Target, a bacterial DUF5329 domain-containing protein: MKHVKLLSVVTLLLPLYGYASDLNPETEKQINHLLSFVSASSCKFMRNSTWHEATDAADHIKKKYDYVLGKGLVDTPEDFIKYSATKSSLSGRKYKVKCGAEPEIESSEWLLTELALFRSTEK

Starting design, an 88-residue minibinder: MKNIFEDLLAEMKRRYEEKMRKANSAKSGDEKKSIVYQMIDMMDDFYIELMTLVNRHPGEIDEDAKDIVNEIKDVIISRLKDLEKILQ

In silico complex, binder last:
């Protein structure tokens, strides 16, 4: 009787982790770093010529990531940037980022720079 | 399943109509264009929301729900074309 409950709990936990466990652990670590880098920033993010706060931008990018990961399109952190954080899927407008007094740049460029820095500190 | 997509479609139509009324009442061309850009961005958000919901329920979407999903996609595409035409 009570052993059936334990099996049910284990079964429920496995689906929650299935998709994330298919990535190379280093790739997953780098992608999670980039998501945190967006959400923790003091920057503003442009999508479709409309400015968003960092938490809204990170939420939008995370939703896109979850979708493209489920489609099998992400094997590298560069794939994550390309498919989730580069441009609108509908309008094709490039995402931009503005951090303080710094010039506005493409979000993909900003994230590729951070990815390179993060990789250099891991070694 | 069907009810979630019906609610999404209804909310999308409601918010689009509200924003379009504001765009049509704009005092300047710059204000109108700003609102139109916000509406394009809103369509992008609804598209991602729709795709996320579909992805979470891959074997649970029946024919009636598929019809509503397709209707939402068609409305999004049609509205995007209308909005881009306003911008030129």

The target site combines strand residues (Arg47, Thr50, His52), a helical face (His60, Lys63, Lys64, Tyr67) and loops (Asn48, Ser49, Ser88, Leu90, Arg93). The binder meets it mainly through helix 2, with help from helix 3. All structures and binding effects here come from computation, not experiment.

Each trial changes the binder and is compared with the running best, initially the starting design.

## Trial 1

What happens with serine in place of Asp41, valine in place of Asp44, phenylalanine in place of Tyr47 and proline in place of Ile48, all in helix 2? Asp41 forms a salt bridge with target Arg47 and hydrogen bonds with Asn48 and His52. Asp44 hydrogen-bonds to target Asn48 and Ser88, Tyr47 meets Leu90, and Ile48 rests against His60, Lys63 and Lys64.

Prediction: The modelled interface deteriorates sharply, leaving no reliable pose. Losing both carboxylates and putting proline within a helix could each contribute.

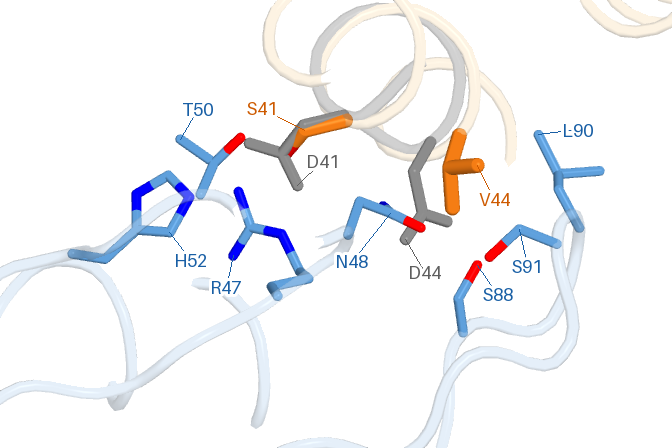
Serine at 41 and valine at 44, overlaid on the earlier pose near target Arg47, Asn48 and Ser88, with old side chains gray, new ones orange and target residues blue. Dashes in these pictures mark polar contacts in a single prediction; a bond that most other predictions lack is treated as absent in the text.

## Trial 2

Does lysine in place of Arg56 matter? This helix 2 arginine has no lasting target contact.

Prediction: The score is essentially unchanged, and the running best stays. Lysine keeps the charge and likewise makes no lasting contact.

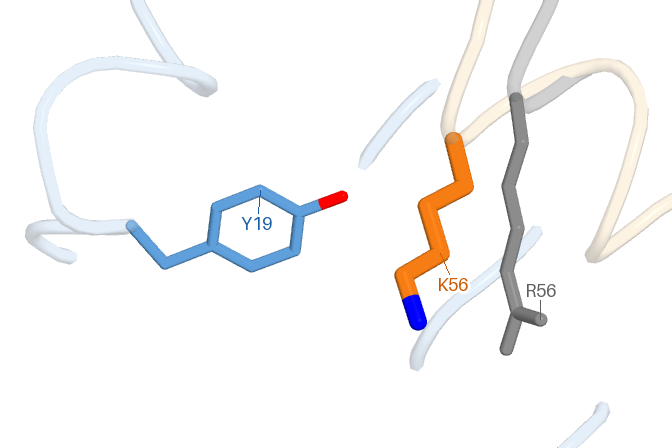
Lysine in place of Arg56, with target Tyr19.

## Trial 3

What about methionine in place of Asn55, a helix 2 residue lying against target Tyr67?

Prediction: The modelled interface holds level, and the change is not kept. Methionine also reaches target Gly70, but the extra contact brings no evident gain.

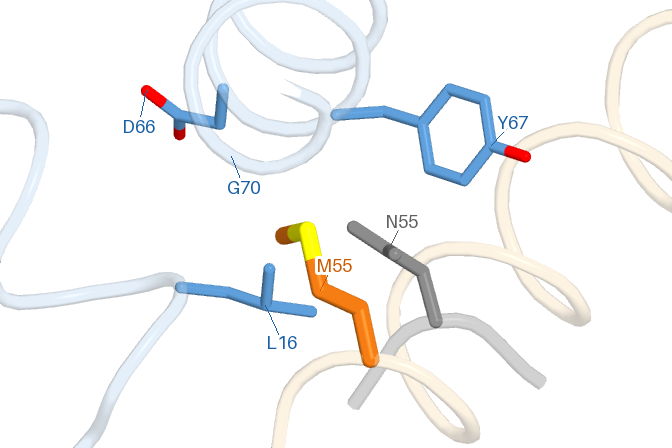
Methionine in place of Asn55, near target Tyr67 and Gly70.

## Trial 4

How does helix 2 fare with phenylalanine in place of Tyr37, arginine in place of Gln38, histidine in place of Ile40 and glutamate in place of Asp44? The originals respectively touch target Ser49, graze Thr50, lean on Asn48, and hydrogen-bond to Asn48 and Ser88.

Prediction: This variant is far inferior by the score and cannot be placed confidently. Larger side chains may crowd target Asn48, though no single change can be blamed.

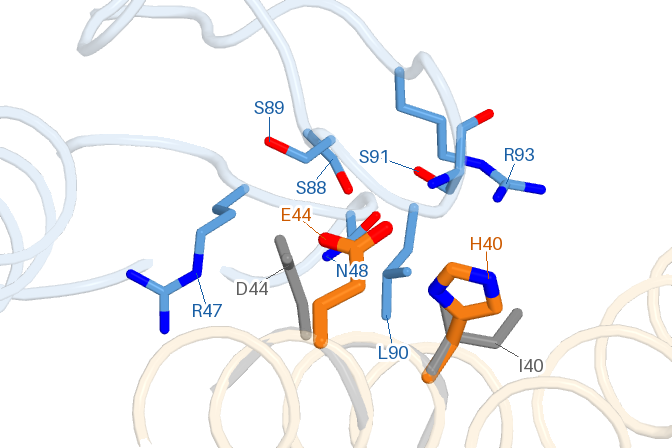
Glutamate at 44 and histidine at 40, overlaid on the earlier pose near target Asn48 and Ser88.

## Trial 5

What follows from asparagine in place of Tyr37, valine in place of Ile48 and methionine in place of Asn55? The originals touch target Ser49, the His60, Lys63 and Lys64 patch, and Tyr67, respectively.

Prediction: The score barely moves, so none is kept. The old contacts persist, Asn37 adds a hydrogen bond to target Arg93, and Met55 reaches Gly70 and Lys71. Binder Asp44 and Ile76 also meet target Leu90. Gains and costs may cancel.

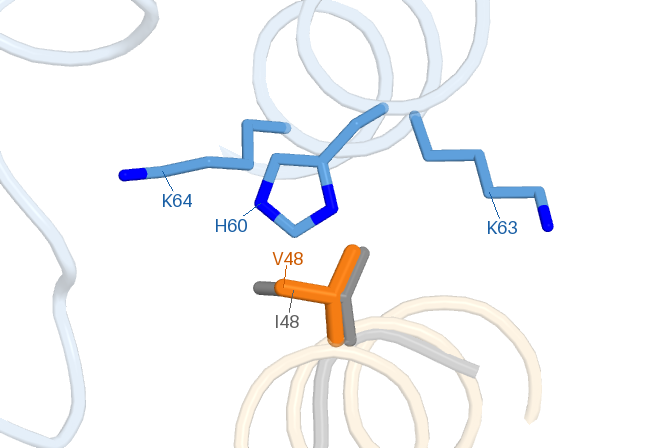
Valine in place of Ile48, beside target His60, Lys63 and Lys64.

## Trial 6

Does arginine in place of Pro58 make a difference? This loop proline has no regular target partner.

Prediction: The designs are about equal by the score, and the running best stands. Arginine finds no partner either.

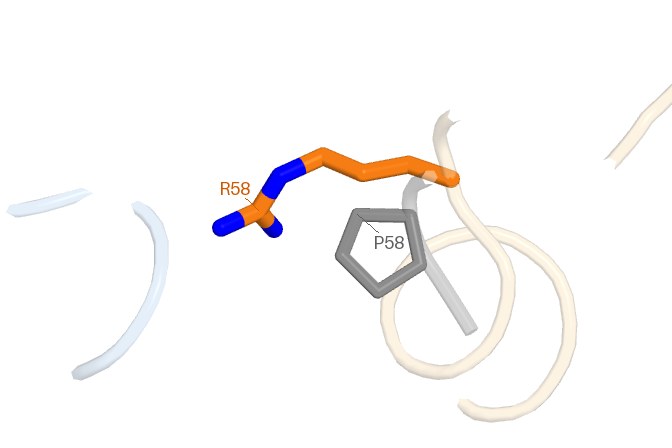
Arginine in place of Pro58, with no target residue close enough to draw.

## Trial 7

What does glutamine in place of Asp44 do? The aspartate hydrogen-bonds to target Asn48 and Ser88.

Prediction: The modelled interface deteriorates severely, and no dependable pose emerges. Glutamine is longer and uncharged, so this pocket probably depends on aspartate's length, charge or both.

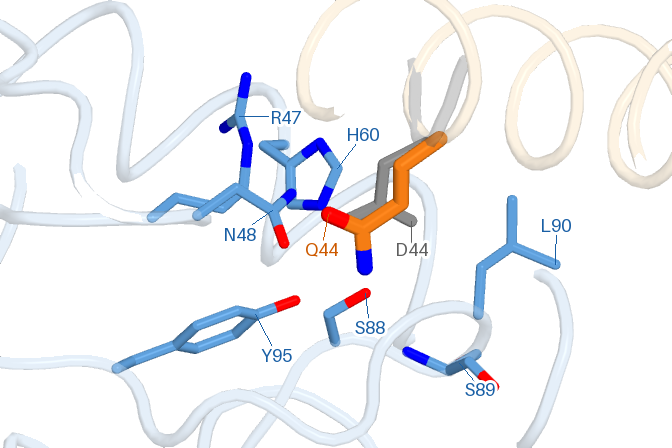
Glutamine at 44, overlaid on the earlier pose near target Asn48 and Ser88.

## Trial 8

What comes of threonine in place of Ile40, tyrosine in place of Asp44, glutamine in place of Asp45 and aspartate in place of Thr52? Ile40 touches target Asn48, Asp44 bonds to Asn48 and Ser88, Asp45 pairs with Arg47 and bonds to His60, and Thr52 brushes Lys63.

Prediction: By the score, the variant is greatly inferior, with its placement uncertain. A bulky ring at 44 is a plausible cause, but is not tested alone.

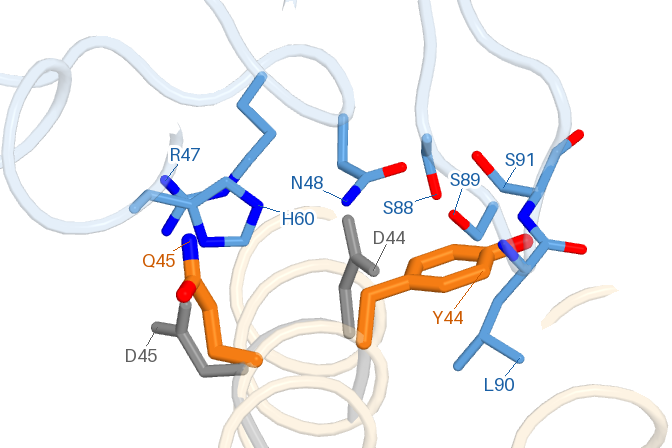
Tyrosine at 44 and glutamine at 45, overlaid on the earlier pose near target Arg47, His60 and Ser88.

## Trial 9

What about serine in place of Asp44, leucine in place of Asn55 and alanine in place of Glu84? Asp44 bonds to target Asn48 and Ser88, Asn55 touches Tyr67, and Glu84, on helix 3, forms a salt bridge with Arg93.

Prediction: A steep deterioration of the modelled interface leaves no trustworthy pose. Removing two acids that face a positively charged site may be responsible.

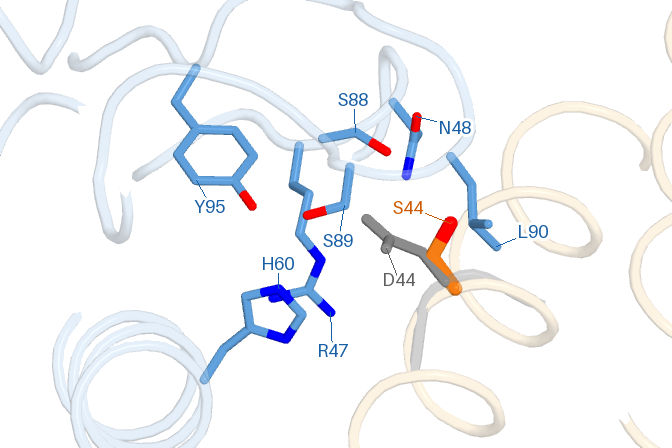
Serine at 44, overlaid on the earlier pose near target Asn48 and Ser88.

## Trial 10

How does glutamate in place of Asp44 fare alone? The aspartate's partners are target Asn48 and Ser88.

Prediction: The variant is inferior by the score. Glutamate keeps both hydrogen bonds, adds others to target His60 and Tyr95, and touches Arg47, while binder Ile76 meets Leu90. The contacts do not explain the decline, although the longer chain may fit with strain.

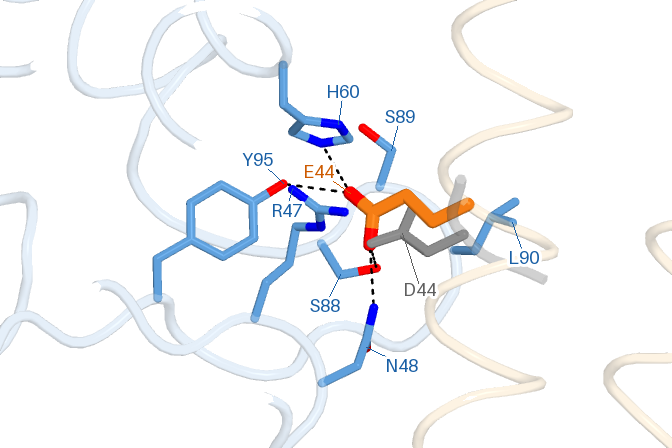
Glutamate in place of Asp44, among target Asn48, His60, Ser88 and Tyr95.

## Trial 11

Does lysine in place of Arg21 matter? This helix 1 residue makes no persistent target contact.

Prediction: The modelled interface is much the same, and the change is not kept. Lysine preserves the charge and stays clear of the target.

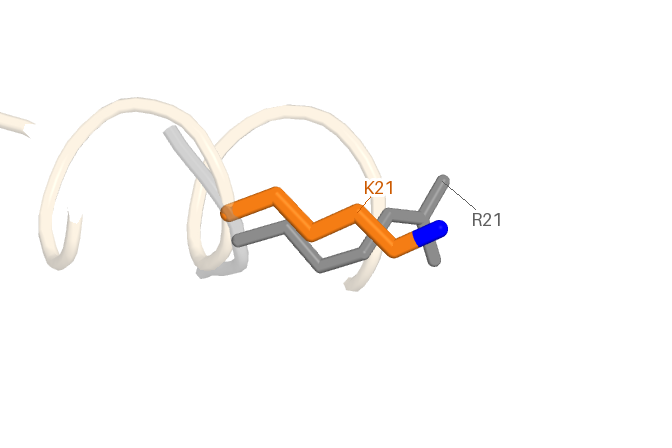
Lysine in place of Arg21, with no target residue close enough to draw.

## Trial 12

What happens with leucine in place of Tyr47, serine in place of Thr52 and methionine in place of Asn55? The originals rest on target Leu90, skim Lys63 and touch Tyr67, respectively.

Prediction: The modelled interface improves, making this the running best. Those contacts remain, Met55 adds target Gly70, and binder Asp44 and Ile76 now meet Leu90. Leucine may let the helices settle around that hydrophobic side chain, but credit belongs to the combination.

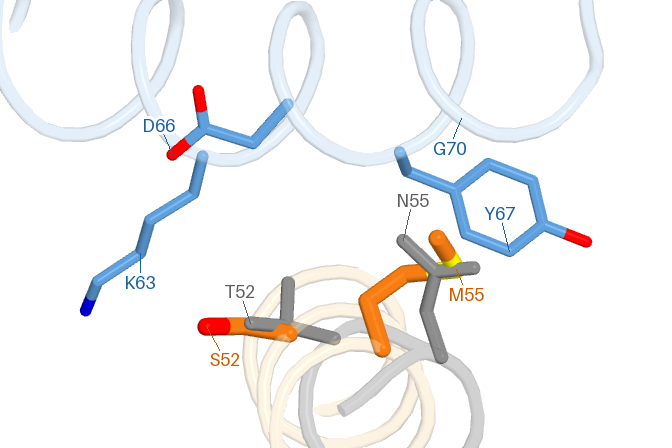
Methionine at 55 and serine at 52, near target Lys63, Tyr67 and Gly70.

## Trial 13

What does valine in place of Ile48 do alone? Isoleucine lies against target His60, Lys63 and Lys64.

Prediction: This design is superior by the score and becomes the running best. Valine has the same partners, so a smaller side chain may simply fit more comfortably. It accompanies no net gain in trial 5, suggesting that the other changes matter.

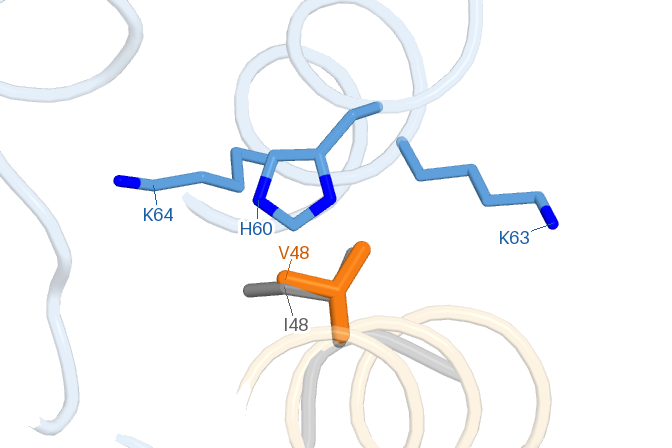
Valine in place of Ile48 beside target His60, Lys63 and Lys64, with the old binder overlaid on the new pose.

## Trial 14

What follows from threonine in place of Asp41, glutamate in place of Asp44 and phenylalanine in place of Glu84? Asp41 engages target Arg47, Asn48, Thr50 and His52; Asp44 meets Asn48, Ser88 and Leu90; Glu84 pairs with Arg93.

Prediction: The modelled interface deteriorates drastically, with no convincing pose, and the changes are dropped. Losing the acids behind two salt bridges probably compounds the cost of glutamate at 44.

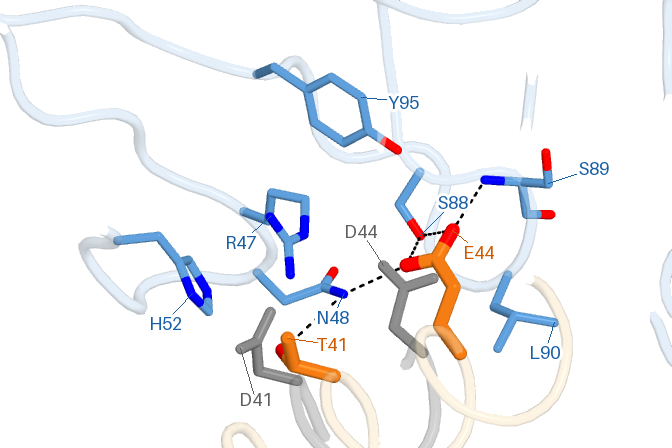
Glutamate at 44 and threonine at 41, near target Arg47, Asn48 and His52.

## Trial 15

What about proline in place of Tyr37, which leans on target Ser49?

Prediction: The variant is inferior by the score, so tyrosine stays. Proline only grazes target Asn48, Ser49 and Thr50, and binder Glu84 loses its salt bridge to Arg93. Since asparagine is tolerated in trial 5, backbone distortion may matter more than the missing ring.

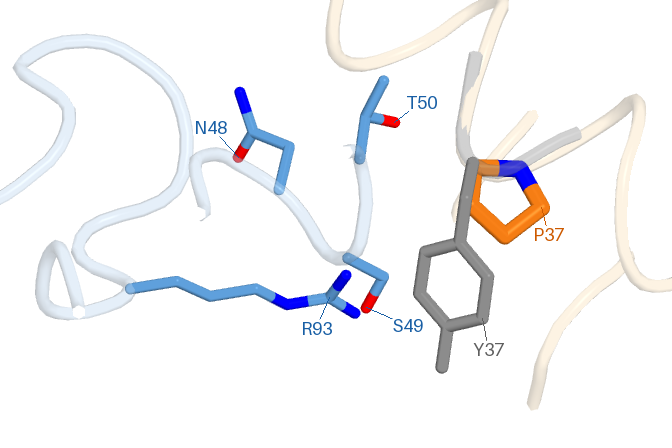
Proline in place of Tyr37, near target Ser49 and Arg93.

## Trial 16

How does the binder fare with valine in place of Met12, serine in place of Asp45, lysine in place of Arg56 and arginine in place of Pro58? Only Asp45 has lasting contacts, a salt bridge to target Arg47 and a hydrogen bond to His60. Met12 lies in helix 1.

Prediction: The modelled interface improves, and all four enter the running best. Ser45 hydrogen-bonds to target Arg47, while the others remain out of contact. Serine may ease repulsion among the binder's neighbouring acids, but its effect is not isolated.

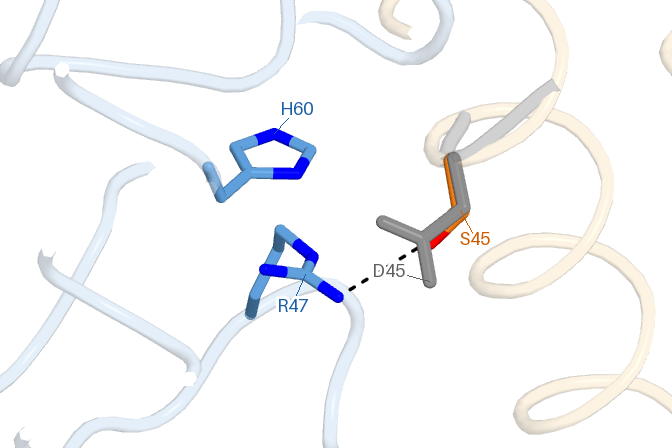
Serine in place of Asp45, near target Arg47 and His60.

## Trial 17

Does alanine in place of Ser52 matter? The serine now rests against target Lys63.

Prediction: The score is about level, and serine stays. Alanine keeps the contact, suggesting that the hydroxyl contributes little.

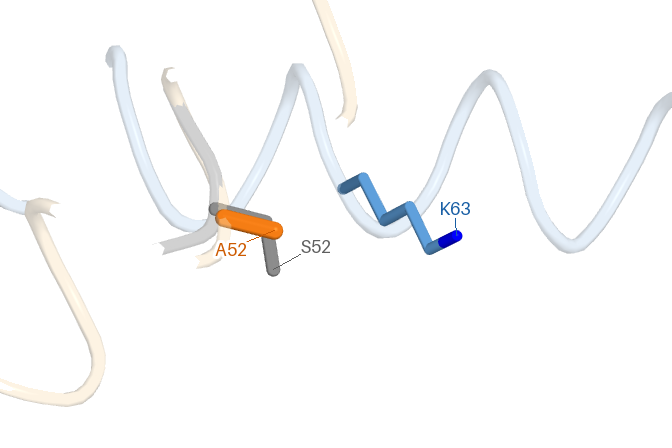
Alanine in place of Ser52, beside target Lys63.

## Trial 18

What comes of glutamate in place of Ile40, glutamate in place of Asp41, serine in place of Asp44 and glutamine in place of Glu49? The first three all contact target Asn48. Asp41 also pairs with target Arg47, Asp44 bonds to Ser88, and Glu49 forms a salt bridge with Lys63.

Prediction: Far inferior by the score, this variant has no reliable pose and is set aside. The changes together probably disrupt the polar network around target Asn48.

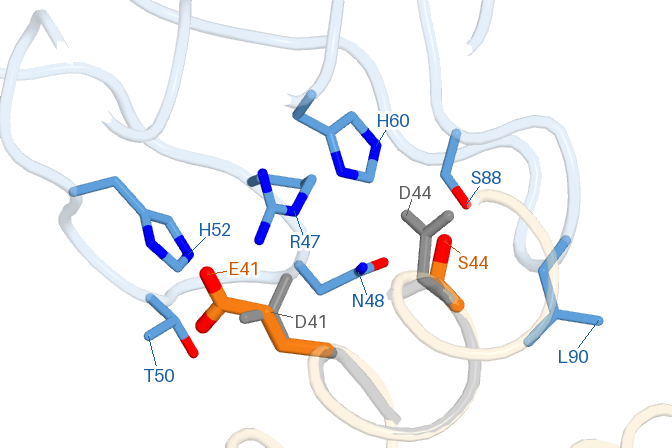
Glutamate at 41 and serine at 44, overlaid on the earlier pose near target Arg47, Asn48 and Ser88.

## What the predictions favor

The overall best, from trial 16, is far superior to the start by the score and has a confidently predicted interface. It carries Val12, Ser45, Leu47, Val48, Ser52, Met55, Lys56 and Arg58.

Final design: MKNIFEDLLAEVKRRYEEKMRKANSAKSGDEKKSIVYQMIDMMDSFLVELMSLVMKHRGEIDEDAKDIVNEIKDVIISRLKDLEKILQ

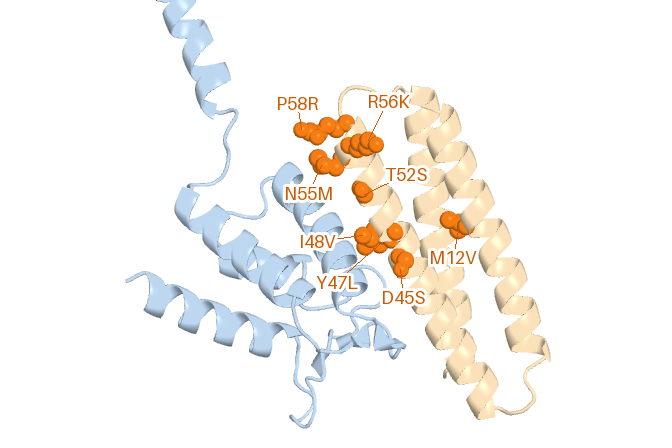
The final complex, with the target pale blue, the binder pale orange and changed side chains as orange spheres.

The predictions most clearly favor aspartate at binder position 44, bonded to target Asn48 and Ser88. Every variant replacing it fares worse, even with glutamate alone. Binder Asp41, Glu49 and Glu84 supply salt bridges to target Arg47, Lys63 and Arg93, though none is tested singly. Serine suffices at 45.

Around these polar contacts, the predictions favor moderately sized hydrophobic side chains: binder Leu47, Ile76 and Leu80 around target Leu90, Val48 against His60, Lys63 and Lys64, and Ile40 on Asn48. Binder Met51 and Met55 cover target Tyr67, although Met55 alone brings no gain, and either serine or alanine suits position 52.

The predictions argue against replacing Asp44, stripping several interface acids together, or putting proline in the contacting stretch of helix 2.